Scientist: The target is the cell division protein ZapA.

Target sequence: MNEKKEIKEITLHVFGKDFFIQTDMDEDYTRSIAKHLSDEMKSIARNAGAEKYEKIAVIAAMNIIDKYFALEKQYKDMEERLSDILDKIK

Starting binder: MNDDENDPPDEIEFDPDDSESDVAFKVAVLAILMALAAPFSKRIMRILKKYYKYLKKFFKKLDNG

Here is the predicted structure of the unmutated complex.
Amino acid sequence: MNEKKEIKEITLHVFGKDFFIQTDMDEDYTRSIAKHLSDEMKSIARNAGAEKYEKIAVIAAMNIIDKYFALEKQYKDMEERLSDILDKIK
Amino acid sequence: MNDDENDPPDEIEFDPDDSESDVAFKVAVLAILMALAAPFSKRIMRILKKYYKYLKKFFKKLDNG
Repeated sequence: MNEKKEIKEITLHVFGKDFFIQTDMDEDYTRSIAKHLSDEMKSIARNAGAEKYEKIAVIAAMNIIDKYFALEKQYKDMEERLSDILDKIK
Repeated sequence: MNDDENDPPDEIEFDPDDSESDVAFKVAVLAILMALAAPFSKRIMRILKKYYKYLKKFFKKLDNG
């Protein structure tokens, strides 16, 4: 199927493993995020002890998704405040 | 192979030989990348909700087993 946009194959190194993914995201930014992900997983491993890396990755993902939703809410709140300010500046 | 059967993420190709743990790991990594790299949008929100539900189910299996 040709429904996909331009797709790039990127090799990422996360927590000692290689990921071979196909994505249309920016490559340099994606590699930067992969490094931050690896750091987050190391932090969880220190706190959770000697757990399997799959469990560590799942915990990290759930925490980050929670933060994503919280930030989206804060972002939406800031947009409303800005919109209110712009309305008052007529 | 899992309770959600074949509800994989749209942007990840899964090998039929992948174990449940390998699938969960790939979903977790992609969810993290999307949450950190992608802009806020309804499409990304919907995808992340699907990943969260899948990961939550997998985590319950690990916690019970």

All structures and binding effects here are computed, not measured.

The first step is p.Ile32Lys/p.Tyr52Arg. Ile32, in the binder's first helix, touches target Leu37, Ala60, Ala61 and Ile64, while Tyr52, in its second helix, meets target Met62, Ile65 and Asp66. Would this variant bind more weakly than the start, or more strongly?

Colleague: Far more weakly, the prediction says, so the start remains the baseline. No reliable bound structure emerges. Both replacements bring charge to largely nonpolar surfaces, where shedding water is probably costly, but neither can be blamed alone.

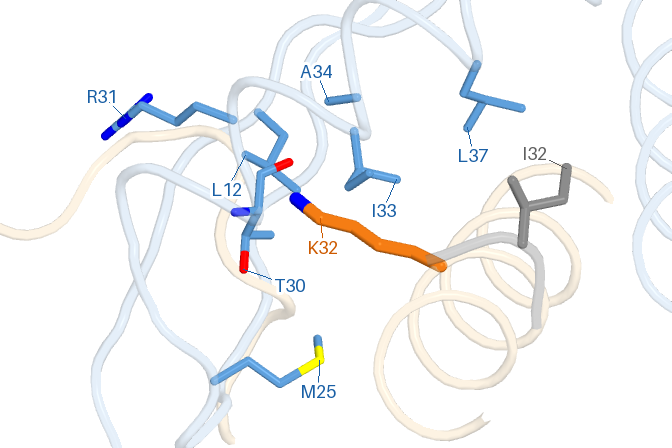
The p.Ile32Lys variant is overlaid on the earlier pose near target Ile33 and Leu37, with the old side chain gray, the new one orange and target residues blue. The close-ups each come from a single predicted structure, whose polar contacts are dashed; the text goes by what most predictions agree on, which may be fewer bonds.

Scientist: Next is p.Ser21Lys/p.Met45Arg. Binder Ser21, in the first helix, touches target Glu54, and Met45, in the second, lies against target Tyr68, Phe69 and Glu72. What is your verdict?

Colleague: Favourable; predicted binding goes up, and this becomes the baseline. Lys21 stays against target Glu54. Arg45 keeps target Phe69 and forms a salt bridge with Glu72, despite the target's positive Lys76 nearby. Matching the acidic residues plausibly helps, though either replacement could be responsible.

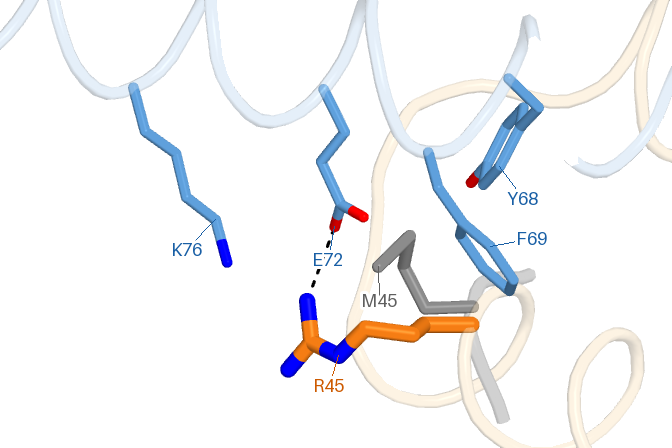
The p.Met45Arg replacement is shown with target Tyr68, Phe69, Glu72 and Lys76.

Scientist: Take p.Asp10Leu/p.Phe25Thr. Asp10, on the binder's strand, has no stable partner, and Phe25, in its first helix, touches target Met41, Tyr53, Glu54 and Ala57. Does the variant gain or lose affinity?

Colleague: It gains predicted affinity, and both replacements carry forward. Leu10 rests on target Thr23 and Met25, and Thr25 on target Phe19 and Tyr53. Backbone hydrogen bonds now link binder Pro9 to target Thr23 and binder Glu11 to target Gln22, while binder Ile12 reaches target Phe19. The pair may help the two proteins align their strands.

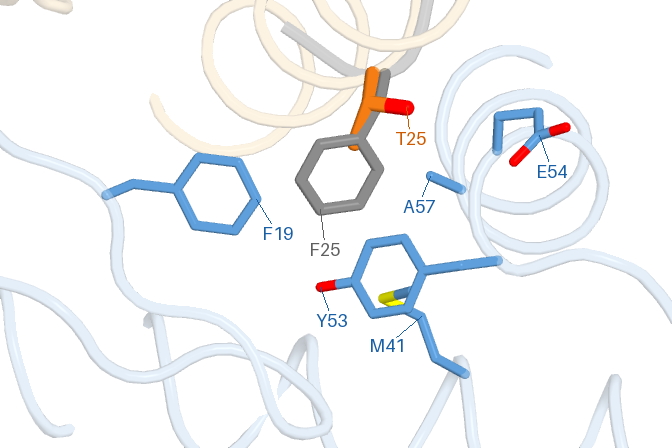
The p.Phe25Thr replacement appears among target Phe19, Met41, Tyr53, Glu54 and Ala57.

Scientist: Now p.Ile32Gly comes alone. Binder Ile32 still sits against target Leu37, Ala60, Ala61 and Ile64. Characterise the outcome.

Colleague: Improved binding in the model, giving a new baseline. Gly32 only grazes target Ala61 and Ile64, and binder Leu33 shifts from target Leu12 and Ile21 to Ala34 and Leu37. Glycine usually costs helix stability, but removing bulk here may let the helix settle more comfortably against the target.

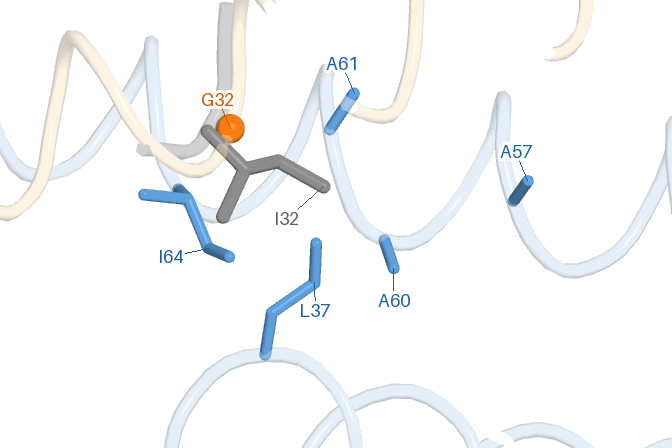
The p.Ile32Gly site faces target Leu37, Ala60, Ala61 and Ile64.

Scientist: In p.Phe40Pro/p.Ile44Lys, the binder's loop residue Phe40 starts against target Tyr68, Leu71, Glu72 and Tyr75, and its second-helix Ile44 against that same Tyr68. Would binding be weaker or stronger?

Colleague: Probably neither; the prediction is roughly equal, and the baseline stays. Both new residues touch target Tyr68, but the ring's other contacts go, as does binder Pro39's backbone hydrogen bond to that tyrosine. Proline's rigidity might compensate; the contacts alone don't explain the tolerance.

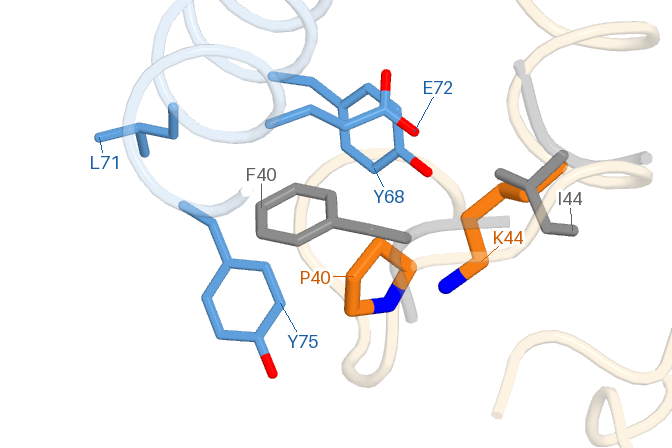
The p.Phe40Pro/p.Ile44Lys replacements are shown with target Tyr68, Leu71, Glu72 and Tyr75.

Scientist: On the binder's strand, Leu10 lightly brushes target Ile21, Gln22, Thr23, Met25 and Ile33, and Glu11 pairs its backbone with target Gln22. What verdict would you give p.Leu10Asn/p.Glu11Leu?

Colleague: Unfavourable; computed binding goes down, so neither is kept. Asn10 hydrogen-bonds to target Thr23 and Leu11 preserves the backbone pairing. However, binder Glu13 loses its backbone bond to target Phe20, and binder Pro9 leaves target Met25. That suggests a less well seated strand.

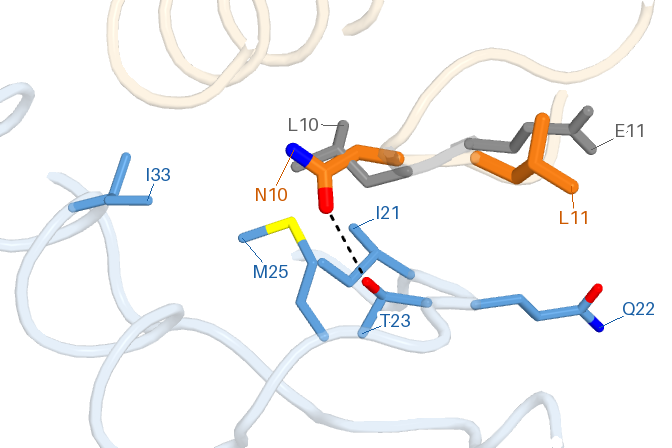
The p.Leu10Asn/p.Glu11Leu replacements lie beside target Ile21, Gln22, Thr23 and Met25.

Scientist: Consider p.Asn2Ser/p.Val29Ile. Binder Asn2, in the opening loop, has no lasting contact, and first-helix Val29 touches target Phe19 and Leu37. Is affinity gained or lost?

Colleague: Neither; predicted affinity is about unchanged, and the baseline holds. Ser2 also lacks a partner, while Ile29 keeps both contacts and adds target Val14. The site seems to accept an extra methyl group without rewarding it.

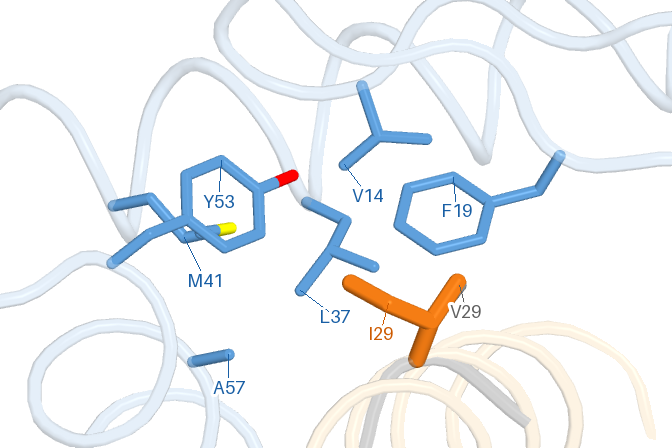
The p.Val29Ile replacement is shown near target Val14, Phe19 and Leu37.

Scientist: With p.Leu10Tyr/p.Ala28Ile, binder Leu10 again starts with its light contacts around the target's strand, and first-helix Ala28 sits on target Ala57 and Val58. How would you characterise the result?

Colleague: Impaired binding is predicted, so the pair is dropped. Tyr10 lies against target Ile21, Thr23, Met25 and Ile33 and hydrogen-bonds to Thr30, while Ile28 adds target Phe15. Yet binder Ile12 loses target Phe19, and binder Glu13 its backbone bond to target Phe20. The added bulk may make local contacts at the expense of strand pairing.

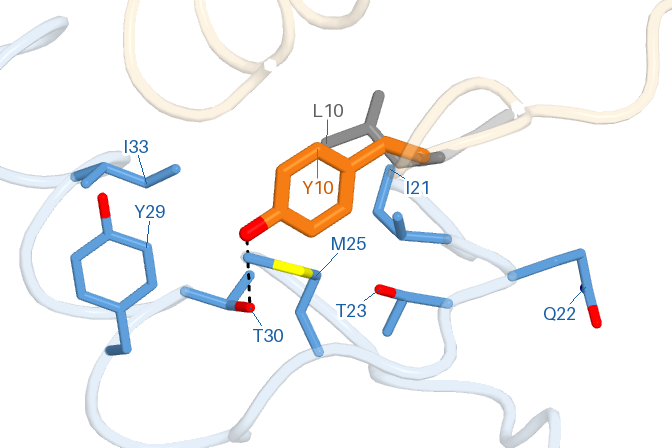
The p.Leu10Tyr replacement appears with target Ile21, Thr23, Met25, Thr30 and Ile33.

Scientist: Then comes p.Ala35Lys/p.Phe58Arg. The binder's first-helix Ala35 meets target Ile64, Ile65 and Tyr68, and its second-helix Phe58 meets target Glu54 and Val58. Weaker than the baseline, or stronger?

Colleague: Much weaker, by prediction, and the baseline stands. The model cannot place this binder reliably. A long, charged lysine probably fits poorly in alanine's nonpolar niche, and losing the aromatic ring may add to the cost.

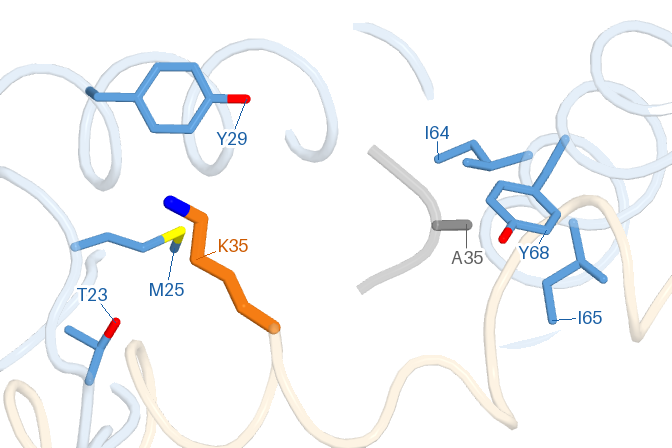
The p.Ala35Lys variant is overlaid on the earlier pose near target Ile64, Ile65 and Tyr68.

Scientist: Binder Ala24, in the first helix, has no regular partner, whereas Leu48, in the second, touches target Ile65, Tyr68 and Phe69. Your verdict on p.Ala24Glu/p.Leu48Asn?

Colleague: Strongly unfavourable; modelled binding falls a long way, and neither carries forward. Glu24 finds no partner. Asn48 keeps leucine's neighbours, but binder Phe40 and Ile44 both lose target Tyr68. A polar amide in this hydrophobic patch is the likelier cause, though its effect isn't isolated.

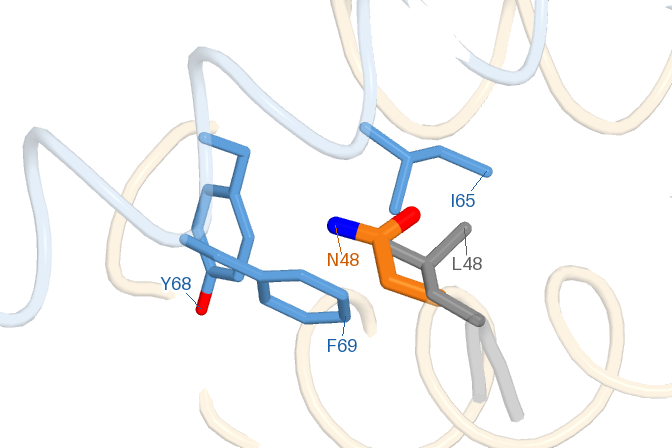
The p.Leu48Asn site is shown against target Ile65, Tyr68 and Phe69.

Scientist: Next is p.Phe40Asn/p.Arg45His. Binder Phe40 covers target Tyr68, Leu71, Glu72 and Tyr75, and binder Arg45 touches target Phe69 and bridges to Glu72. Tell me whether it gains or loses affinity.

Colleague: It loses predicted affinity, so the baseline is unchanged. Asn40 only skims the target, and binder Ile44 leaves target Tyr68. His45 retains target Phe69 but trades the salt bridge for a hydrogen bond. Looser loop packing and weaker charge pairing could both contribute.

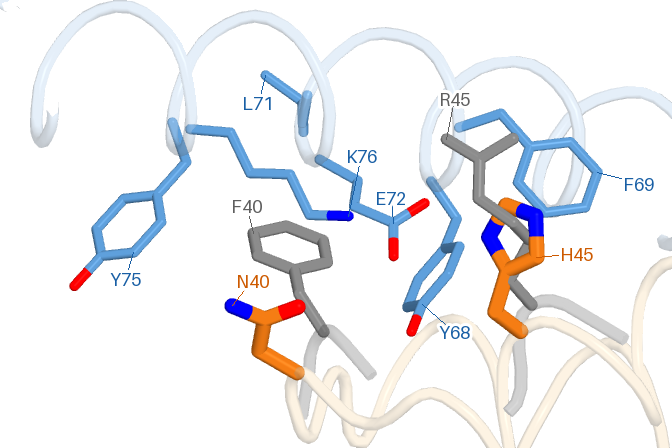
The p.Phe40Asn/p.Arg45His replacements appear with target Tyr68, Phe69, Glu72 and Tyr75.

Scientist: In p.Phe40Gly/p.Ser41Asn, that same binder ring changes along with its loop neighbour Ser41, which brushes target Tyr68 and Glu72. Characterise this one.

Colleague: Impaired binding, as computed, and it is set aside. Both new residues merely graze target Tyr68, which loses its contacts with binder Pro39 and Ile44. Since the proline variant holds level without the ring, the trouble may be a more flexible loop as much as lost surface.

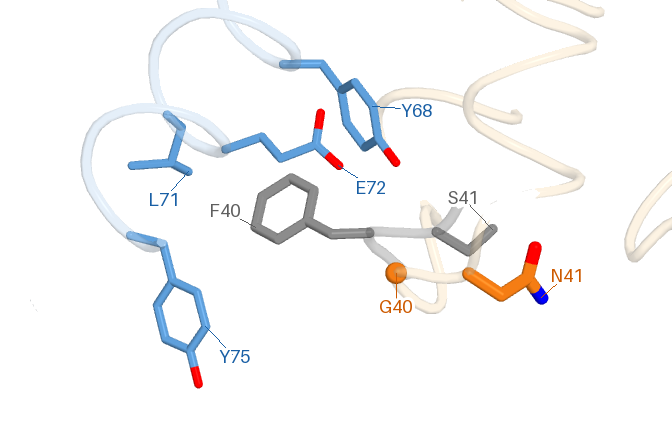
The p.Phe40Gly/p.Ser41Asn replacements are drawn with target Tyr68, Leu71, Glu72 and Tyr75.

Scientist: Binder Glu13, just past the strand, leans on target Phe20 and pairs with its backbone. Binder Lys49, in the second helix, touches target Phe69. Would p.Glu13His/p.Lys49Phe bind more weakly or more strongly?

Colleague: Probably neither; it is modelled as roughly equal, so the baseline remains. His13 keeps the backbone bond, which needs no particular side chain. Phe49 still touches target Phe69, apparently offering little beyond what lysine's carbon chain provides.

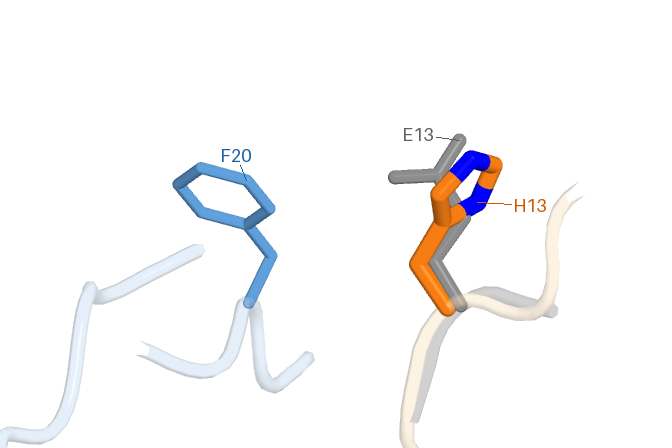
The p.Glu13His replacement is shown beside target Phe20.

Scientist: Now take p.Pro9Ile/p.Gly65Gln. Binder Pro9, just before the strand, touches target Met25 and makes a backbone hydrogen bond to Thr23. The binder's terminal Gly65 has no stable contact. What is the verdict?

Colleague: Favourable; predicted binding goes up, and both enter the baseline. Ile9 keeps the bond to target Thr23, lies against Ile7 and Asp24, and pairs with the Asp24 backbone. Binder Pro8 takes over target Met25. Unlike proline, isoleucine has a backbone NH to donate, which may extend the pairing. Gln65 stays unengaged, making Ile9 the likelier contributor, although the two change together.

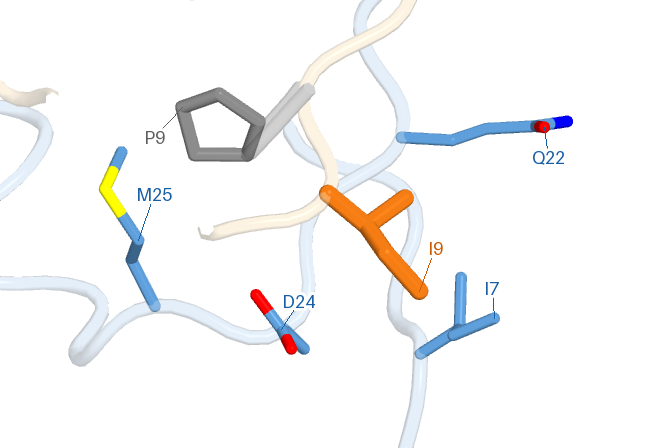
The p.Pro9Ile replacement appears with target Ile7, Gln22, Asp24 and Met25.

Scientist: For p.Leu33Met/p.Ser41Tyr, the binder's first-helix Leu33 starts on target Ile33, Ala34 and Leu37, and its loop Ser41 lightly meets target Tyr68 and Glu72. Does affinity rise or fall?

Colleague: Predicted affinity falls steeply, so neither is retained. Met33 exchanges target Leu37 for Leu12, and Tyr41 finds no steady partner. Binder Pro39 loses its hydrogen bond to target Tyr68, and binder Leu48 loses target Phe69. Altered helix packing or a disturbed loop could be responsible.

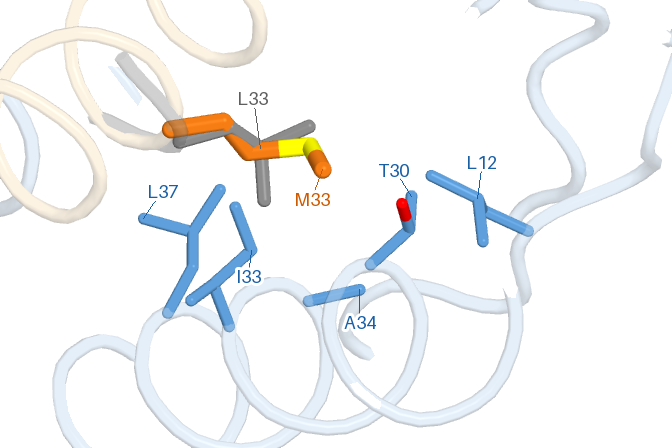
The p.Leu33Met replacement sits among target Leu12, Ile33, Ala34 and Leu37.

Scientist: Neither binder Phe14, in a loop, nor Glu20, in its first helix, consistently touches the target. Characterise p.Phe14Tyr/p.Glu20Asp.

Colleague: Essentially unchanged binding is predicted, and the baseline stays. Neither new residue engages the target, and such conservative replacements probably disturb little.

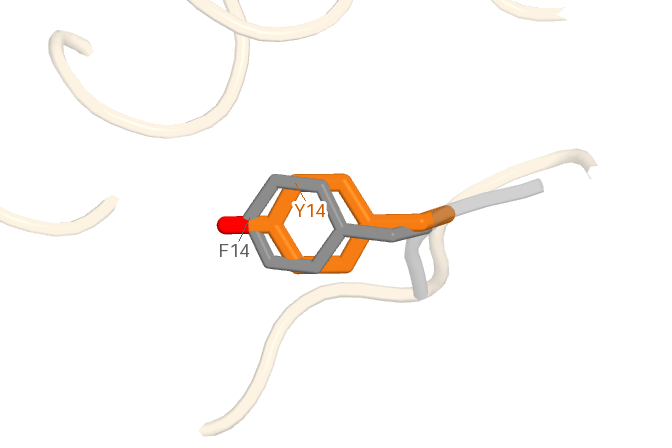
The p.Phe14Tyr replacement is shown with no target residue close enough to draw.

Scientist: In p.Met1Asp/p.Asp63Gln, the binder's terminal Met1 lacks a partner, and its second-helix Asp63 just reaches target Lys55. Weaker or stronger?

Colleague: Probably neither; computed binding is roughly equal, leaving the baseline in place. Neither new residue holds a contact, and binder Lys56 loses target Met62. These end positions seem to contribute little.

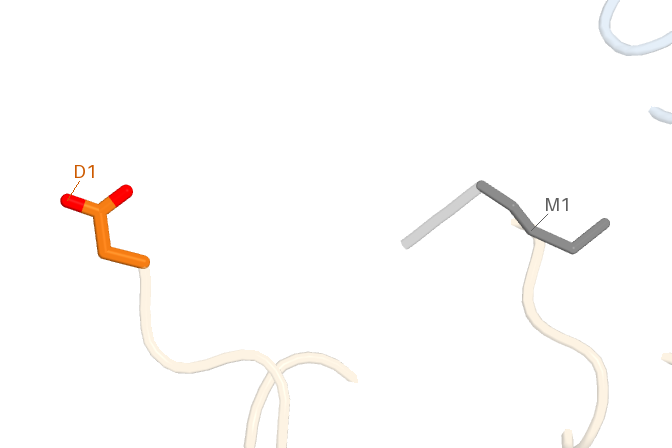
For p.Met1Asp, the old binder is overlaid on the new pose, with no target residue near enough to draw.

Scientist: Binder Asn6, in the opening loop, grazes target Asn2. Binder Ile9 touches target Ile7 and bonds to Thr23 and Asp24. What verdict would you give p.Asn6Ser/p.Ile9Met?

Colleague: Neutral; predicted binding is flat, and the pair is not adopted. Ser6 has no stable contact. Met9 keeps the backbone bonds and adds packing against target Gln22 and Thr23, suggesting that the backbone matters more here than the exact side chain.

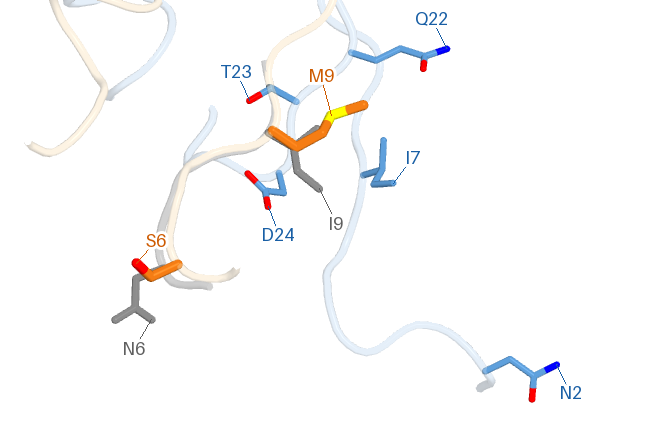
The p.Asn6Ser/p.Ile9Met replacements appear with target Asn2, Ile7, Gln22, Thr23 and Asp24.

Scientist: Which design ranks best overall?

Colleague: The one carrying p.Pro9Ile/p.Asp10Leu/p.Ser21Lys/p.Phe25Thr/p.Ile32Gly/p.Met45Arg/p.Gly65Gln. It is predicted to bind far better than the start, with a confidently modelled interface.

Its sequence is: MNDDENDPILEIEFDPDDSEKDVATKVAVLAGLMALAAPFSKRIRRILKKYYKYLKKFFKKLDNQ

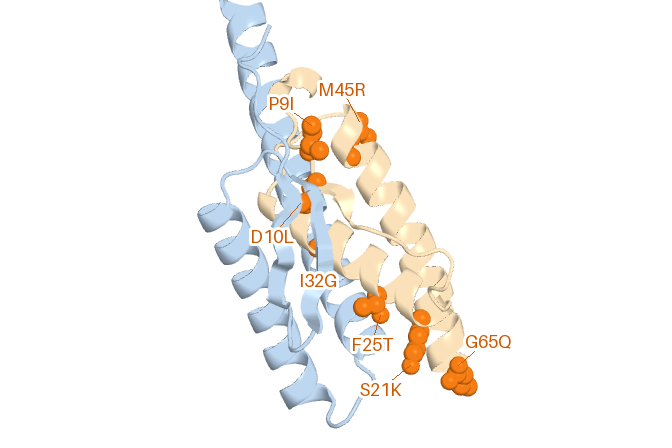
The whole final complex shows the target in pale blue and the binder in pale orange, with side chains that differ from the start as orange spheres.

Scientist: What does this target want from a binder?

Colleague: The predictions favour backbone pairing from binder positions 9, 11 and 13 to target Asp24, Gln22 and Phe20. Isoleucine or methionine suits binder position 9, and leucine suits 10, where variants carrying asparagine or tyrosine fare worse.

Along the binder's first helix, they favour modest size: Thr25, Ala28, Gly32 and Ala35, with valine or isoleucine at 29 and leucine at 33 against target Leu37. Only the glycine's benefit is isolated; the other preferences are inferred from paired replacements.

The binder's second helix supplies Leu48, Tyr52 and Phe58 to the largely hydrophobic target face from Val58 to Phe69. Positive charge is favoured at binder 21 and 45, beside target Glu54 and Glu72. At binder position 40, phenylalanine or proline appears to keep the loop against target Tyr68.

The predictions argue against charged or polar groups in the nonpolar patches, bulk that disrupts strand pairing, and replacements that loosen that loop. Extra contacts alone do not ensure better predicted binding.